Designing a minibinder against a phage head-tail connector protein

The surface this binder covers is mostly helical, a mix of aromatic, aliphatic and acidic side chains with loops alongside. It belongs to a phage gp6-like head-tail connector protein from Peptostreptococcaceae, possibly just one domain of it. All the structures here are computed, and whether a mutation helps or harms binding is a prediction that no experiment has checked.

Target sequence: MASTFINKDEILRKIKLLLSIKSDDYDEKLKYLIDLITDEVSIYTNISNSKLPSQIENIIVDICTKYLKVNNFGIEDIAVSDTKSIKRGDTAIEFNTSNILTTMKSVGYIEQELKLLNHFKRVKMR

Starting binder sequence: QSARRMRRLRRRLRRNKRRIKRMRNKRAKRIAERHLKKGEKLGLSSEELLLIVRHLLIIIIFKGDEDDDDQ

Predicted complex (target, then binder):
């Protein structure tokens, strides 16, 4: 029977499937990301973490997979969406960090998911 | 008399909006701090943790304000 609320084990399974992650070695990092994005969605929608409707489950999967394509936590199975010449090195690390922060600050790569989440906001300030 | 009532109402609405923003900011900061501790235990680098925390804080604090703008 389909769950009424999001299922984090199913989110983990879907992320691993979509990104072709075959090892369990990264499950703790993936669960950490799922918890982070779930908390973000909970605050954004003003819906309790435990009561997020199951319709949001795939939105969380999408945000997580898009985040991992920008910053893969060292998970080798994930191809980085941008071609990166940035390697190890003090100058290269600082330049890469600045570019990543600028991209993440804009949050443009998940704007569609934020627009979808607007349909689930429970309390308007009005 | 009625212009004075409207100014009071607008002032109260602005206070309530700022108060709600402060509560969201405090909640977001607490959540970010909790996840920073968890990420350190998982061995994430300081740069990875900072990017994750900044992503959460920027989205929740700044994008939330834009989406909650009075229409």
């Amino acid at each position: 029977m389909a769950s009424t609320f999001i299922n984090k084990d199913e989110i983990l399974r879907k992320i691993k499937l979509l990104l072709s992650i075959k090892s369990d070695d990264y499950d703790e990092k993936l669960k950490y990301l799922i918890d982070l994005i779930t908390d973000e969605v909970s605050i954004y929608t003003n819906i309790s973490n435990s009561k997020l409707p199951s319709q949001i489950e795939n939105i969380i999967v999408d945000i997580c997979t898009k985040y991992l394509k920008v910053n893969n936590f060292g998970i080798e199975d994930i191809a980085v969406s941008d071609t990166k010449s940035i390697k190890r090195g003090d100058t290269a690390i600082e330049f890469n960090t600045s570019n990543i922060l600028t991209t993440m600050k804009s949050v443009g790569y998940i704007e569609q998911e934020l627009k979808l989440l607007n349909h689930f906001k429970r309390v308007k300030m009005r | 008399q009625s212009a004075r009532r409207m100014r009071r109402l607008r002032r109260r609405l602005r206070r309530n909006k700022r108060r709600i923003k402060r509560m969201r900011n405090k909640r977001a900061k607490r959540i970010a701090e909790r996840h920073l501790k968890k990420g350190e235990k998982l061995g994430l680098s300081s740069e990875e943790l900072l990017l994750i925390v900044r992503h959460l804080l920027i989205i929740i604090i700044f994008k939330g304000d834009e989406d909650d703008d009075d229409q």

The binder has 71 residues and three helices. Every mutation is in the binder, and each mutant is made from, and compared with, the best design so far.

Q: What follows from p.Leu44Gly, p.Leu56Tyr and p.Asp70Glu together? The binder's loop residue Leu44 rests on target Lys29 and Tyr32, Leu56 in helix 3 grazes target Glu40, and Asp70 in the tail forms a salt bridge with target Arg126.

A: The modelled interface deteriorates sharply, and no reliable pose emerges. Glycine removes a hydrophobic side chain and tyrosine may crowd the helix contact, but neither can be singled out. The starting design stays.

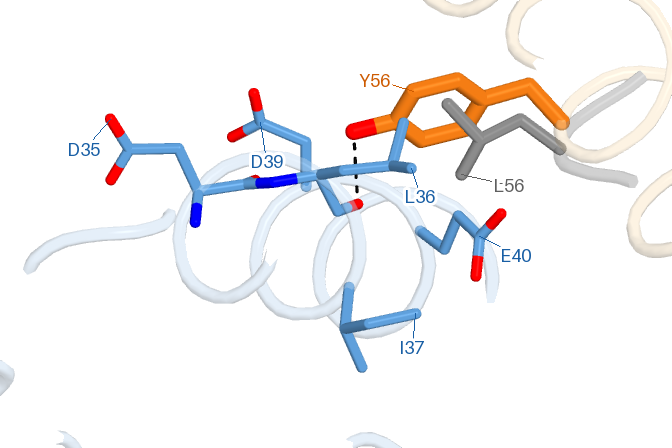
Close-up of p.Leu56Tyr with target Leu36, Asp39 and Glu40; the old side chain is gray, the new one orange and the target's residues blue. Here and below, any dashes link polar atoms that lie close in one sampled model; the text counts only contacts that most of the models share.

Q: How do p.Leu44Tyr, p.Glu48Val and p.His55Ile fare? Binder Leu44 lies against target Lys29 and Tyr32. In helix 3, Glu48 brushes target Phe73 and Gly74, while His55 packs against target Glu40 and Tyr67.

A: The modelled interface deteriorates, and the set is dropped. With the binder's placement uncertain, there are no new contacts to interpret.

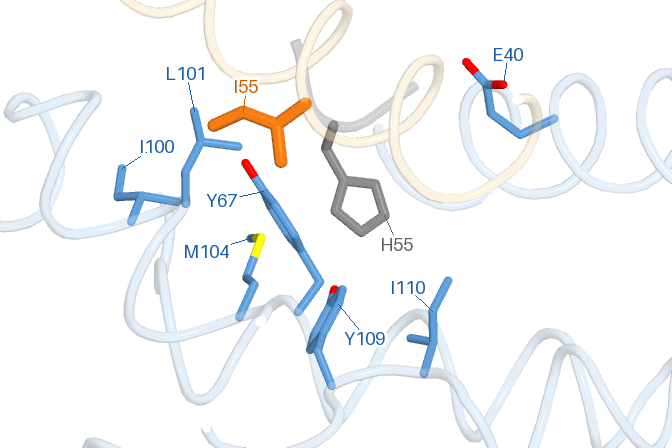
Close-up of p.His55Ile with target Glu40, Tyr67, Met104 and Tyr109.

Q: What about p.His55Met alone, at the binder position that touches target Glu40 and Tyr67?

A: This single change makes the modelled interface deteriorate, again without a dependable pose, so histidine stays. Methionine and isoleucine both lack its polar ring, which probably suits a site with both an acid and an aromatic neighbor.

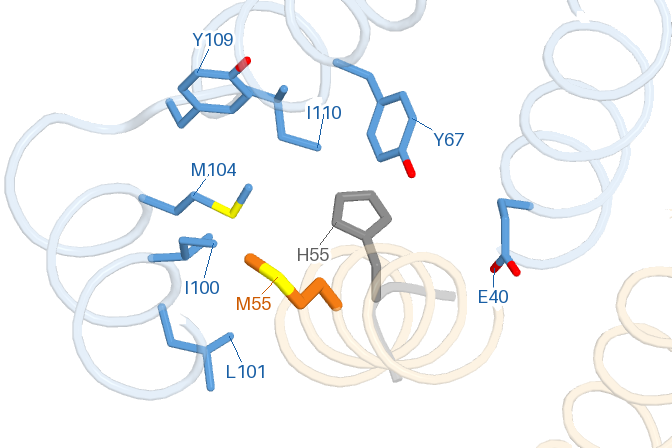
Close-up of p.His55Met with target Glu40, Tyr67, Met104 and Tyr109.

Q: What does p.Glu48Asp do? Binder Glu48 makes only glancing contact with target Phe73 and Gly74.

A: The modelled interface is about as good as before, and the mutation is not kept. The pose shifts, with the shorter acid hydrogen bonding to target Asn71 and resting on Phe73, for no net benefit.

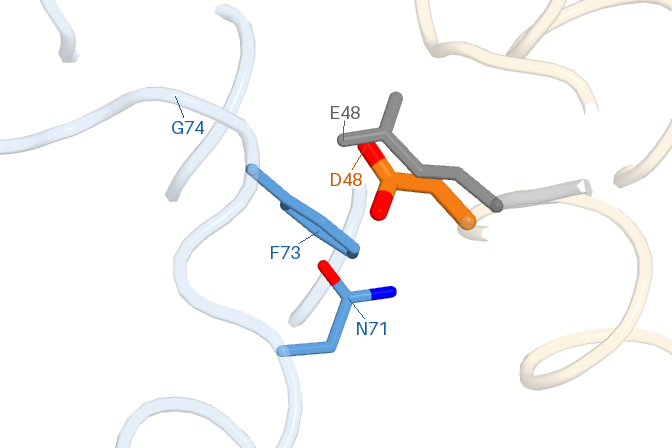
Close-up of p.Glu48Asp with target Asn71, Phe73 and Gly74.

Q: What is the effect of p.Leu51Gln? Binder Leu51, in helix 3, lightly touches target Tyr67 and Asn71.

A: The modelled interface improves, making this the best design so far. The pose shifts, yet glutamine only skims the same residues. An amide may suit the polar surroundings of target Asn71 better than leucine, though the contacts do not establish that.

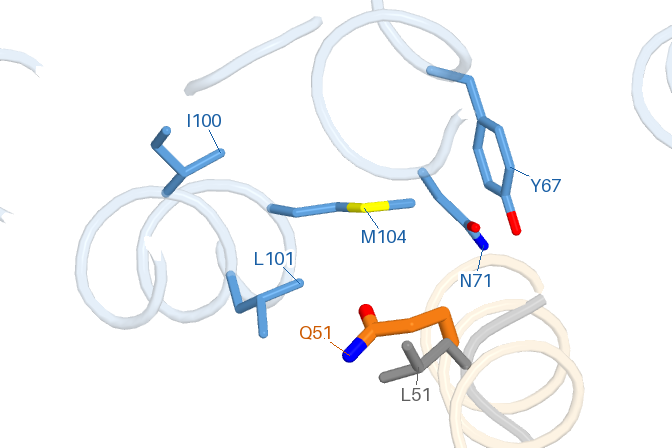
Close-up of p.Leu51Gln with target Tyr67, Asn71 and Met104.

Q: What comes of p.Ile52His, p.His55Phe and p.Gln71Arg? Binder Ile52, in helix 3, sits against target Tyr32, Leu36 and Phe73. His55 now hydrogen bonds to target Glu40 and packs against Tyr67, and the binder's terminal Gln71 has no lasting contact.

A: A large deterioration of the modelled interface leaves no trustworthy pose, and none of these is kept. Histidine brings polarity into a hydrophobic patch, while phenylalanine cannot make the side-chain hydrogen bond to target Glu40. Either could contribute.

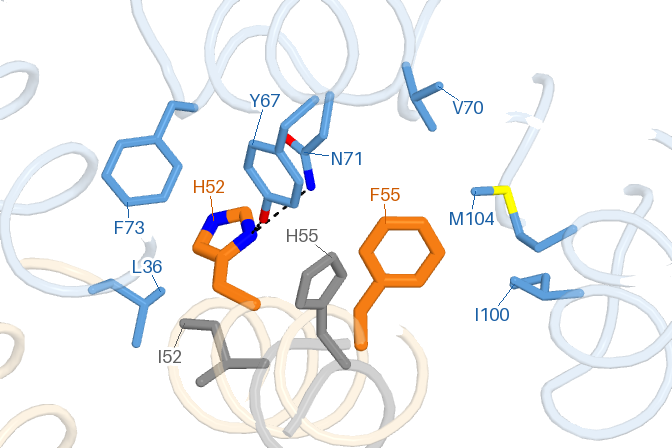
Close-up of p.His55Phe and p.Ile52His with target Leu36, Tyr67, Asn71 and Phe73.

Q: What happens with p.Ser46Ala? Binder Ser46, in helix 3, has no consistent contact with the target.

A: The modelled interface improves, and alanine is carried forward, although it makes no steady contact either. In a shifted pose, binder Gln51 packs against target Asn71 and binder Lys63 against target Ile43, while binder His35 loses its packing on target Tyr32. Alanine favors helices more than serine does, so the benefit may be indirect.

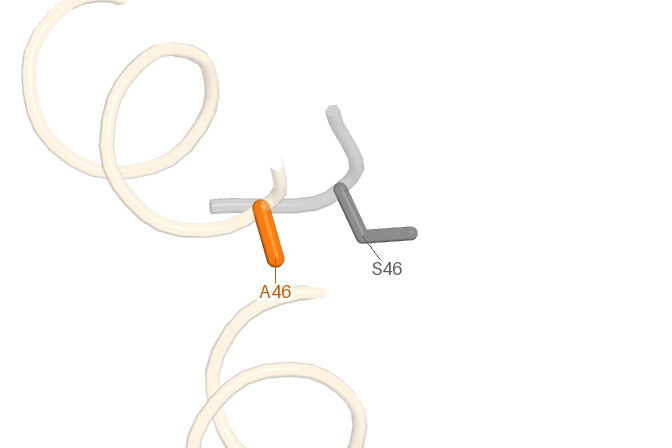
Close-up of p.Ser46Ala, with no target residue near enough to be drawn.

Q: How does p.His35Tyr fare? Binder His35, in helix 2, lies against target Asp35 and Leu36, hydrogen bonds to Asp39 and makes a backbone hydrogen bond with Tyr32.

A: The modelled interface deteriorates, so histidine remains. Tyrosine preserves those contacts, adds packing on target Tyr32 and Asp39, and hydrogen bonds to the backbone of target Asp35 and Leu36. The contacts do not explain the loss; touching more is not always better.

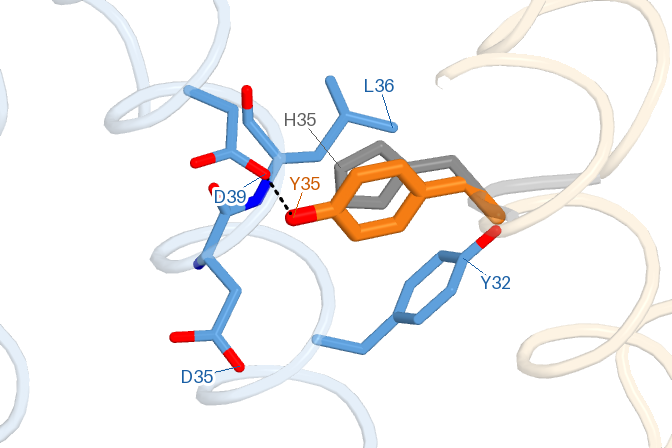
Close-up of p.His35Tyr with target Tyr32, Asp35, Leu36 and Asp39.

Q: What do p.Leu44Phe, p.Glu48Ser and p.Arg54His bring? Binder Leu44 contacts target Lys29 and Tyr32, Glu48 now rests on target Phe73, and Arg54 in helix 3 grazes target Leu101 and Lys105.

A: Together they make the modelled interface deteriorate and are discarded. Phenylalanine additionally reaches target Phe73, serine has no steady contact, and histidine just brushes target Met104. Binder His35 regains packing on target Tyr32, but binder Lys63 leaves target Ile43. The lost packing may outweigh the gains.

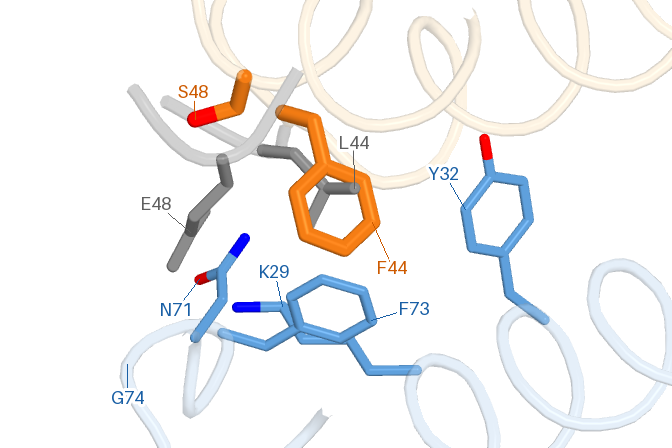
Close-up of p.Leu44Phe and p.Glu48Ser with target Lys29, Tyr32, Asn71 and Phe73.

Q: What follows from p.Ile52Val, p.Arg54Thr and p.Lys63Met, all in helix 3? Binder Ile52 touches target Tyr32, Leu36 and Phe73, Arg54 skims target Leu101 and Lys105, and Lys63 lies on target Ile43 and Tyr44.

A: The modelled interface improves, and all three are kept. Valine holds on to target Leu36 and Phe73, gives up Tyr32 and gains a backbone hydrogen bond with Tyr67. Threonine has no lasting contact, methionine rests on target Tyr44, and binder His55 loses packing on target Tyr109. A smaller side chain at 52 may let the helix settle, and an uncharged one at 63 may suit its hydrophobic neighbors, but the credit cannot be divided.

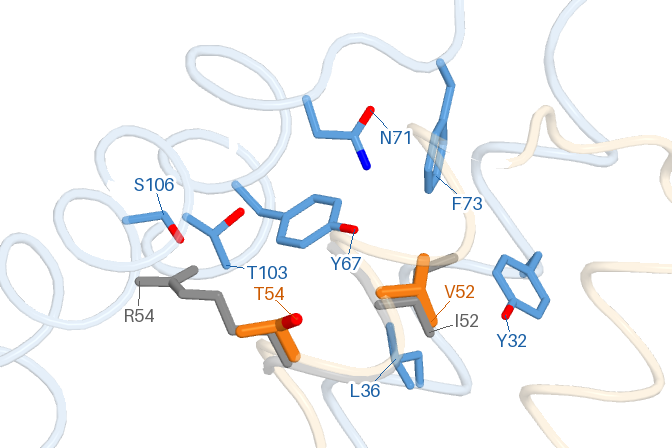
Close-up of p.Ile52Val and p.Arg54Thr with target Leu36, Tyr67, Phe73 and Thr103.

Q: What about p.Leu9Ile, p.Glu47Leu and p.Ile59Val? Binder Leu9 in helix 1 and Glu47 in helix 3 have no steady partners, while Ile59 in helix 3 packs against target Glu40.

A: There is little change in the modelled interface, and the set is left behind. Binder Ile9 makes no stable contact, Leu47 grazes target Asn99, and Val59 touches target Glu40 and Val107. Extra packing elsewhere, on target Lys29, Tyr32 and Ile43, yields no overall gain.

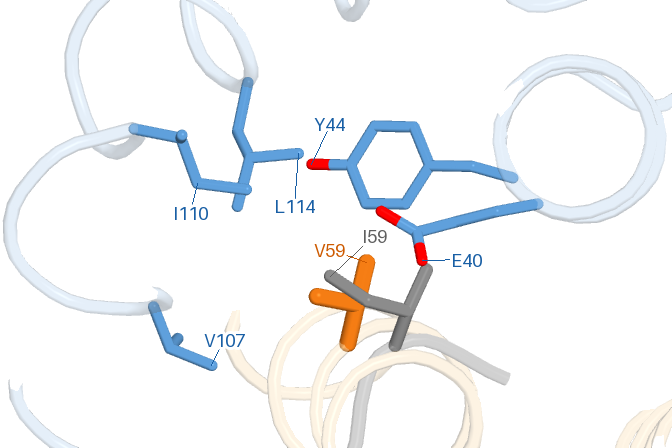
Close-up of p.Ile59Val with target Glu40, Tyr44 and Val107.

Q: How do p.Arg5Glu, p.Ile58Ala and p.Phe62Leu fare? Binder Ile58, in helix 3, rests on target Val107. Neither Arg5 in helix 1 nor Phe62 in helix 3 has a consistent target contact.

A: With these the modelled interface improves, and all are carried forward. Binder Glu5 has no steady partner, Ala58 meets target Thr103 and Val107, and Leu62 lies against target Tyr44 and Met104. Binder His55 gains packing on target Val107 and Tyr109, and binder Ile61 on target Thr103, although binder Met63 leaves target Tyr44. Less bulk plausibly lets helix 3 sit closer.

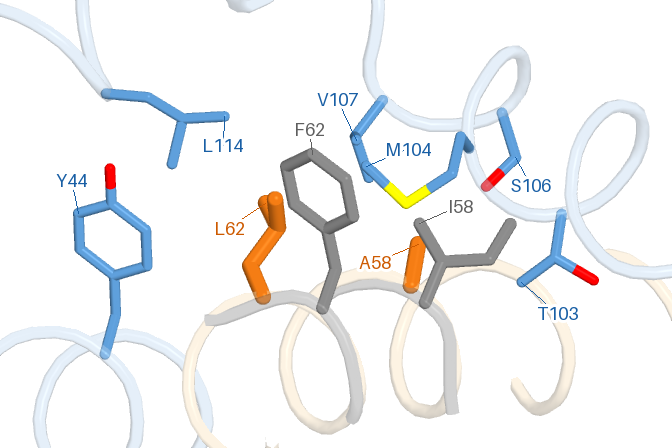
Close-up of p.Ile58Ala and p.Phe62Leu with target Tyr44, Thr103, Met104 and Val107.

Q: What does p.Leu62Phe do by itself? It restores the original residue where binder Leu62 touches target Tyr44 and Met104.

A: The modelled interface deteriorates, so leucine stays. Phenylalanine contacts target Tyr44, Val107 and Leu114, and the pose shifts. Binder Met63 returns to target Tyr44, but binder Ala58 loses target Thr103 and Val107, and His55 also loses Val107. This mutant isolates the preference for leucine, and suggests that the ring pushes neighboring binder residues away from the target.

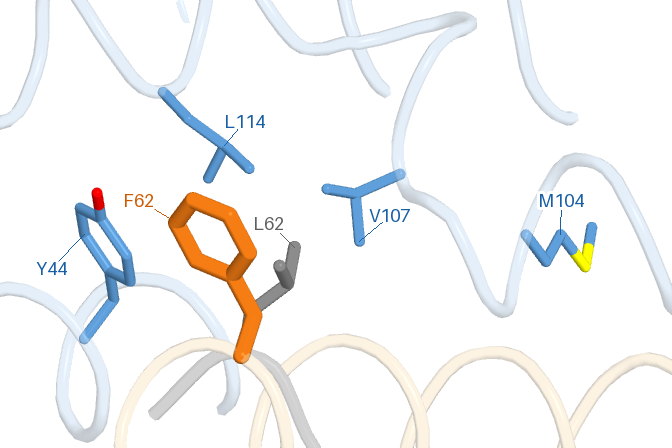
Close-up of p.Leu62Phe with target Tyr44, Met104, Val107 and Leu114.

Q: What comes of p.Ile31Val, p.His35Met and p.Ile59Val? Binder Ile31, in helix 2, covers target Asp39 and Ile43. His35 contacts target Tyr32, Asp35 and Leu36 and hydrogen bonds to Asp39, while Ile59 now touches target Glu40, Tyr44 and Val107.

A: The result is a deterioration of the modelled interface, and the set is dropped. Binder Val31 keeps the same partners, Met35 adds packing on target Tyr32 but loses the hydrogen bond to Asp39, and Val59 misses target Val107. Binder Ala28 gains target Ile43 as binder Ile60 loses it. The missing bond may matter, although tyrosine at 35 kept it and also did worse.

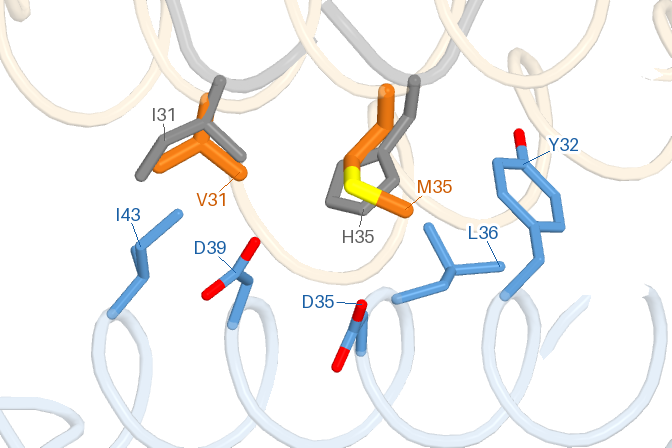
Close-up of p.His35Met and p.Ile31Val with target Tyr32, Leu36, Asp39 and Ile43.

Q: What is the effect of p.Glu66Asp? Binder Glu66, in helix 3, forms a salt bridge with target Lys121.

A: The modelled interface holds roughly steady, and glutamate is retained. Aspartate keeps the bridge and also packs against that lysine, so either acid seems to serve.

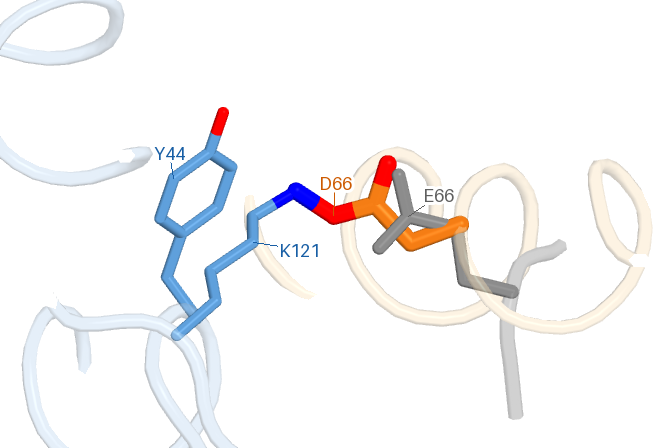
Close-up of p.Glu66Asp with target Tyr44 and Lys121, the old binder laid onto the new pose.

Q: What happens with p.Val52Leu, p.Leu57Val and p.Ala58Trp, all in helix 3? Binder Val52 touches target Leu36 and Phe73 and makes a backbone hydrogen bond with Tyr67. Leu57 brushes target Thr103, and Ala58 rests on target Thr103 and Val107.

A: The modelled interface deteriorates greatly, and none is kept. Leucine adds packing on target Tyr32 and Tyr67, valine has no steady contact, and tryptophan lies on target Lys105 and Ser106 instead. The pose shifts. Despite gains along helix 2, binder Ile61 loses target Thr103 and Met104, and binder Leu44 loses target Phe73. Tryptophan may wedge the helices apart, but it is not tested alone.

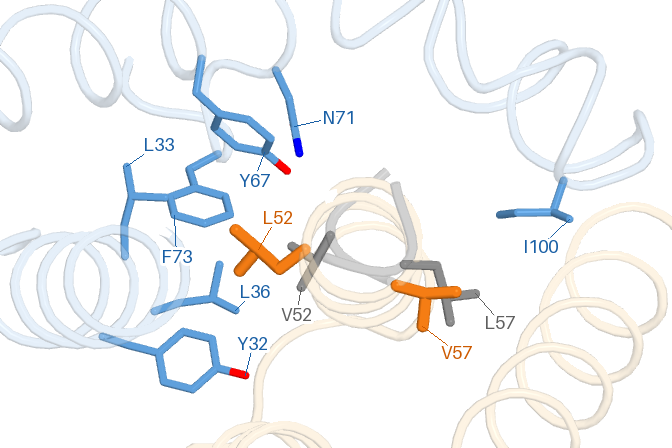
Close-up of p.Val52Leu and p.Leu57Val with target Tyr32, Leu36, Tyr67 and Phe73.

Q: What does p.Asp70Lys do? At this stage binder Asp70, in the tail, has no lasting target contact.

A: The modelled interface is essentially unchanged, and aspartate stays. Lysine finds no steady partner either, which probably explains why reversing the charge matters so little.

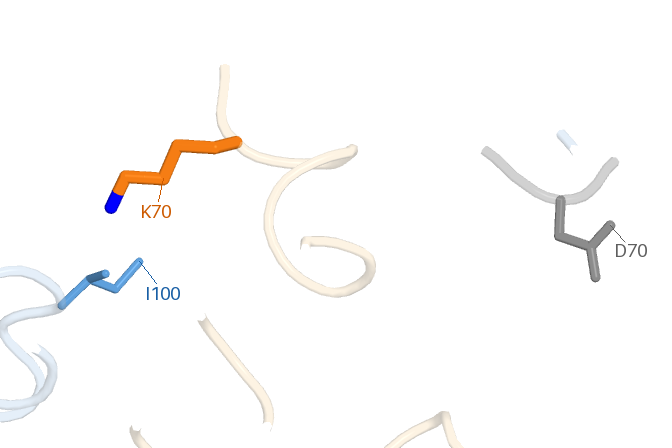
Close-up of p.Asp70Lys with target Ile100, the old binder laid onto the new pose.

The best design overall carries p.Arg5Glu, p.Ser46Ala, p.Leu51Gln, p.Ile52Val, p.Arg54Thr, p.Ile58Ala, p.Phe62Leu and p.Lys63Met. Its modelled interface is far better than the starting one and is predicted with confidence.

Final binder sequence: QSAREMRRLRRRLRRNKRRIKRMRNKRAKRIAERHLKKGEKLGLSAEELLQVVTHLLAIIILMGDEDDDDQ

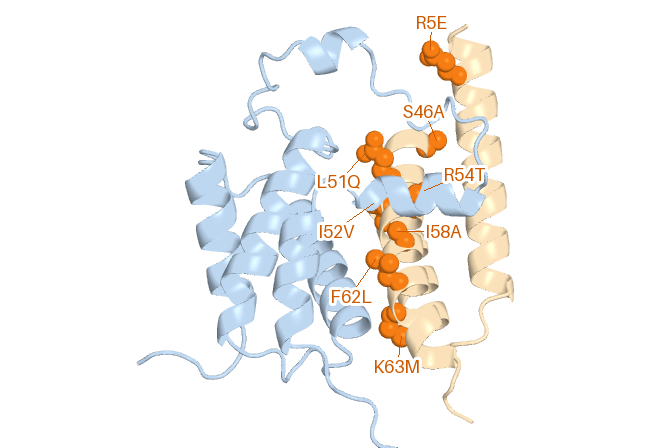
The whole final complex, with the target pale blue, the binder pale orange and side chains that differ from the start as orange spheres.

For this target, the predictions favor an interface carried by helices 2 and 3, with histidine at binder positions 35 and 55 hydrogen bonding to target Asp39 and Glu40. Every mutant replacing either histidine does worse. Around them the model favors aliphatic packing: binder Ile31 on target Ile43, Leu44 and Val52 around target Phe73, and Ile59 and Leu62 against target Tyr44. Small Ala58 sits against target Thr103 and Val107, though its benefit is seen only in combination.

The predictions also favor glutamine at binder position 51, beside target Asn71, and alanine at 46, and they accept either acid at 48 and at 66, opposite target Lys121. They argue against aromatic bulk at 35 and 62 and, less certainly, at 44, 56 and 58, even where a larger side chain touches more of the target.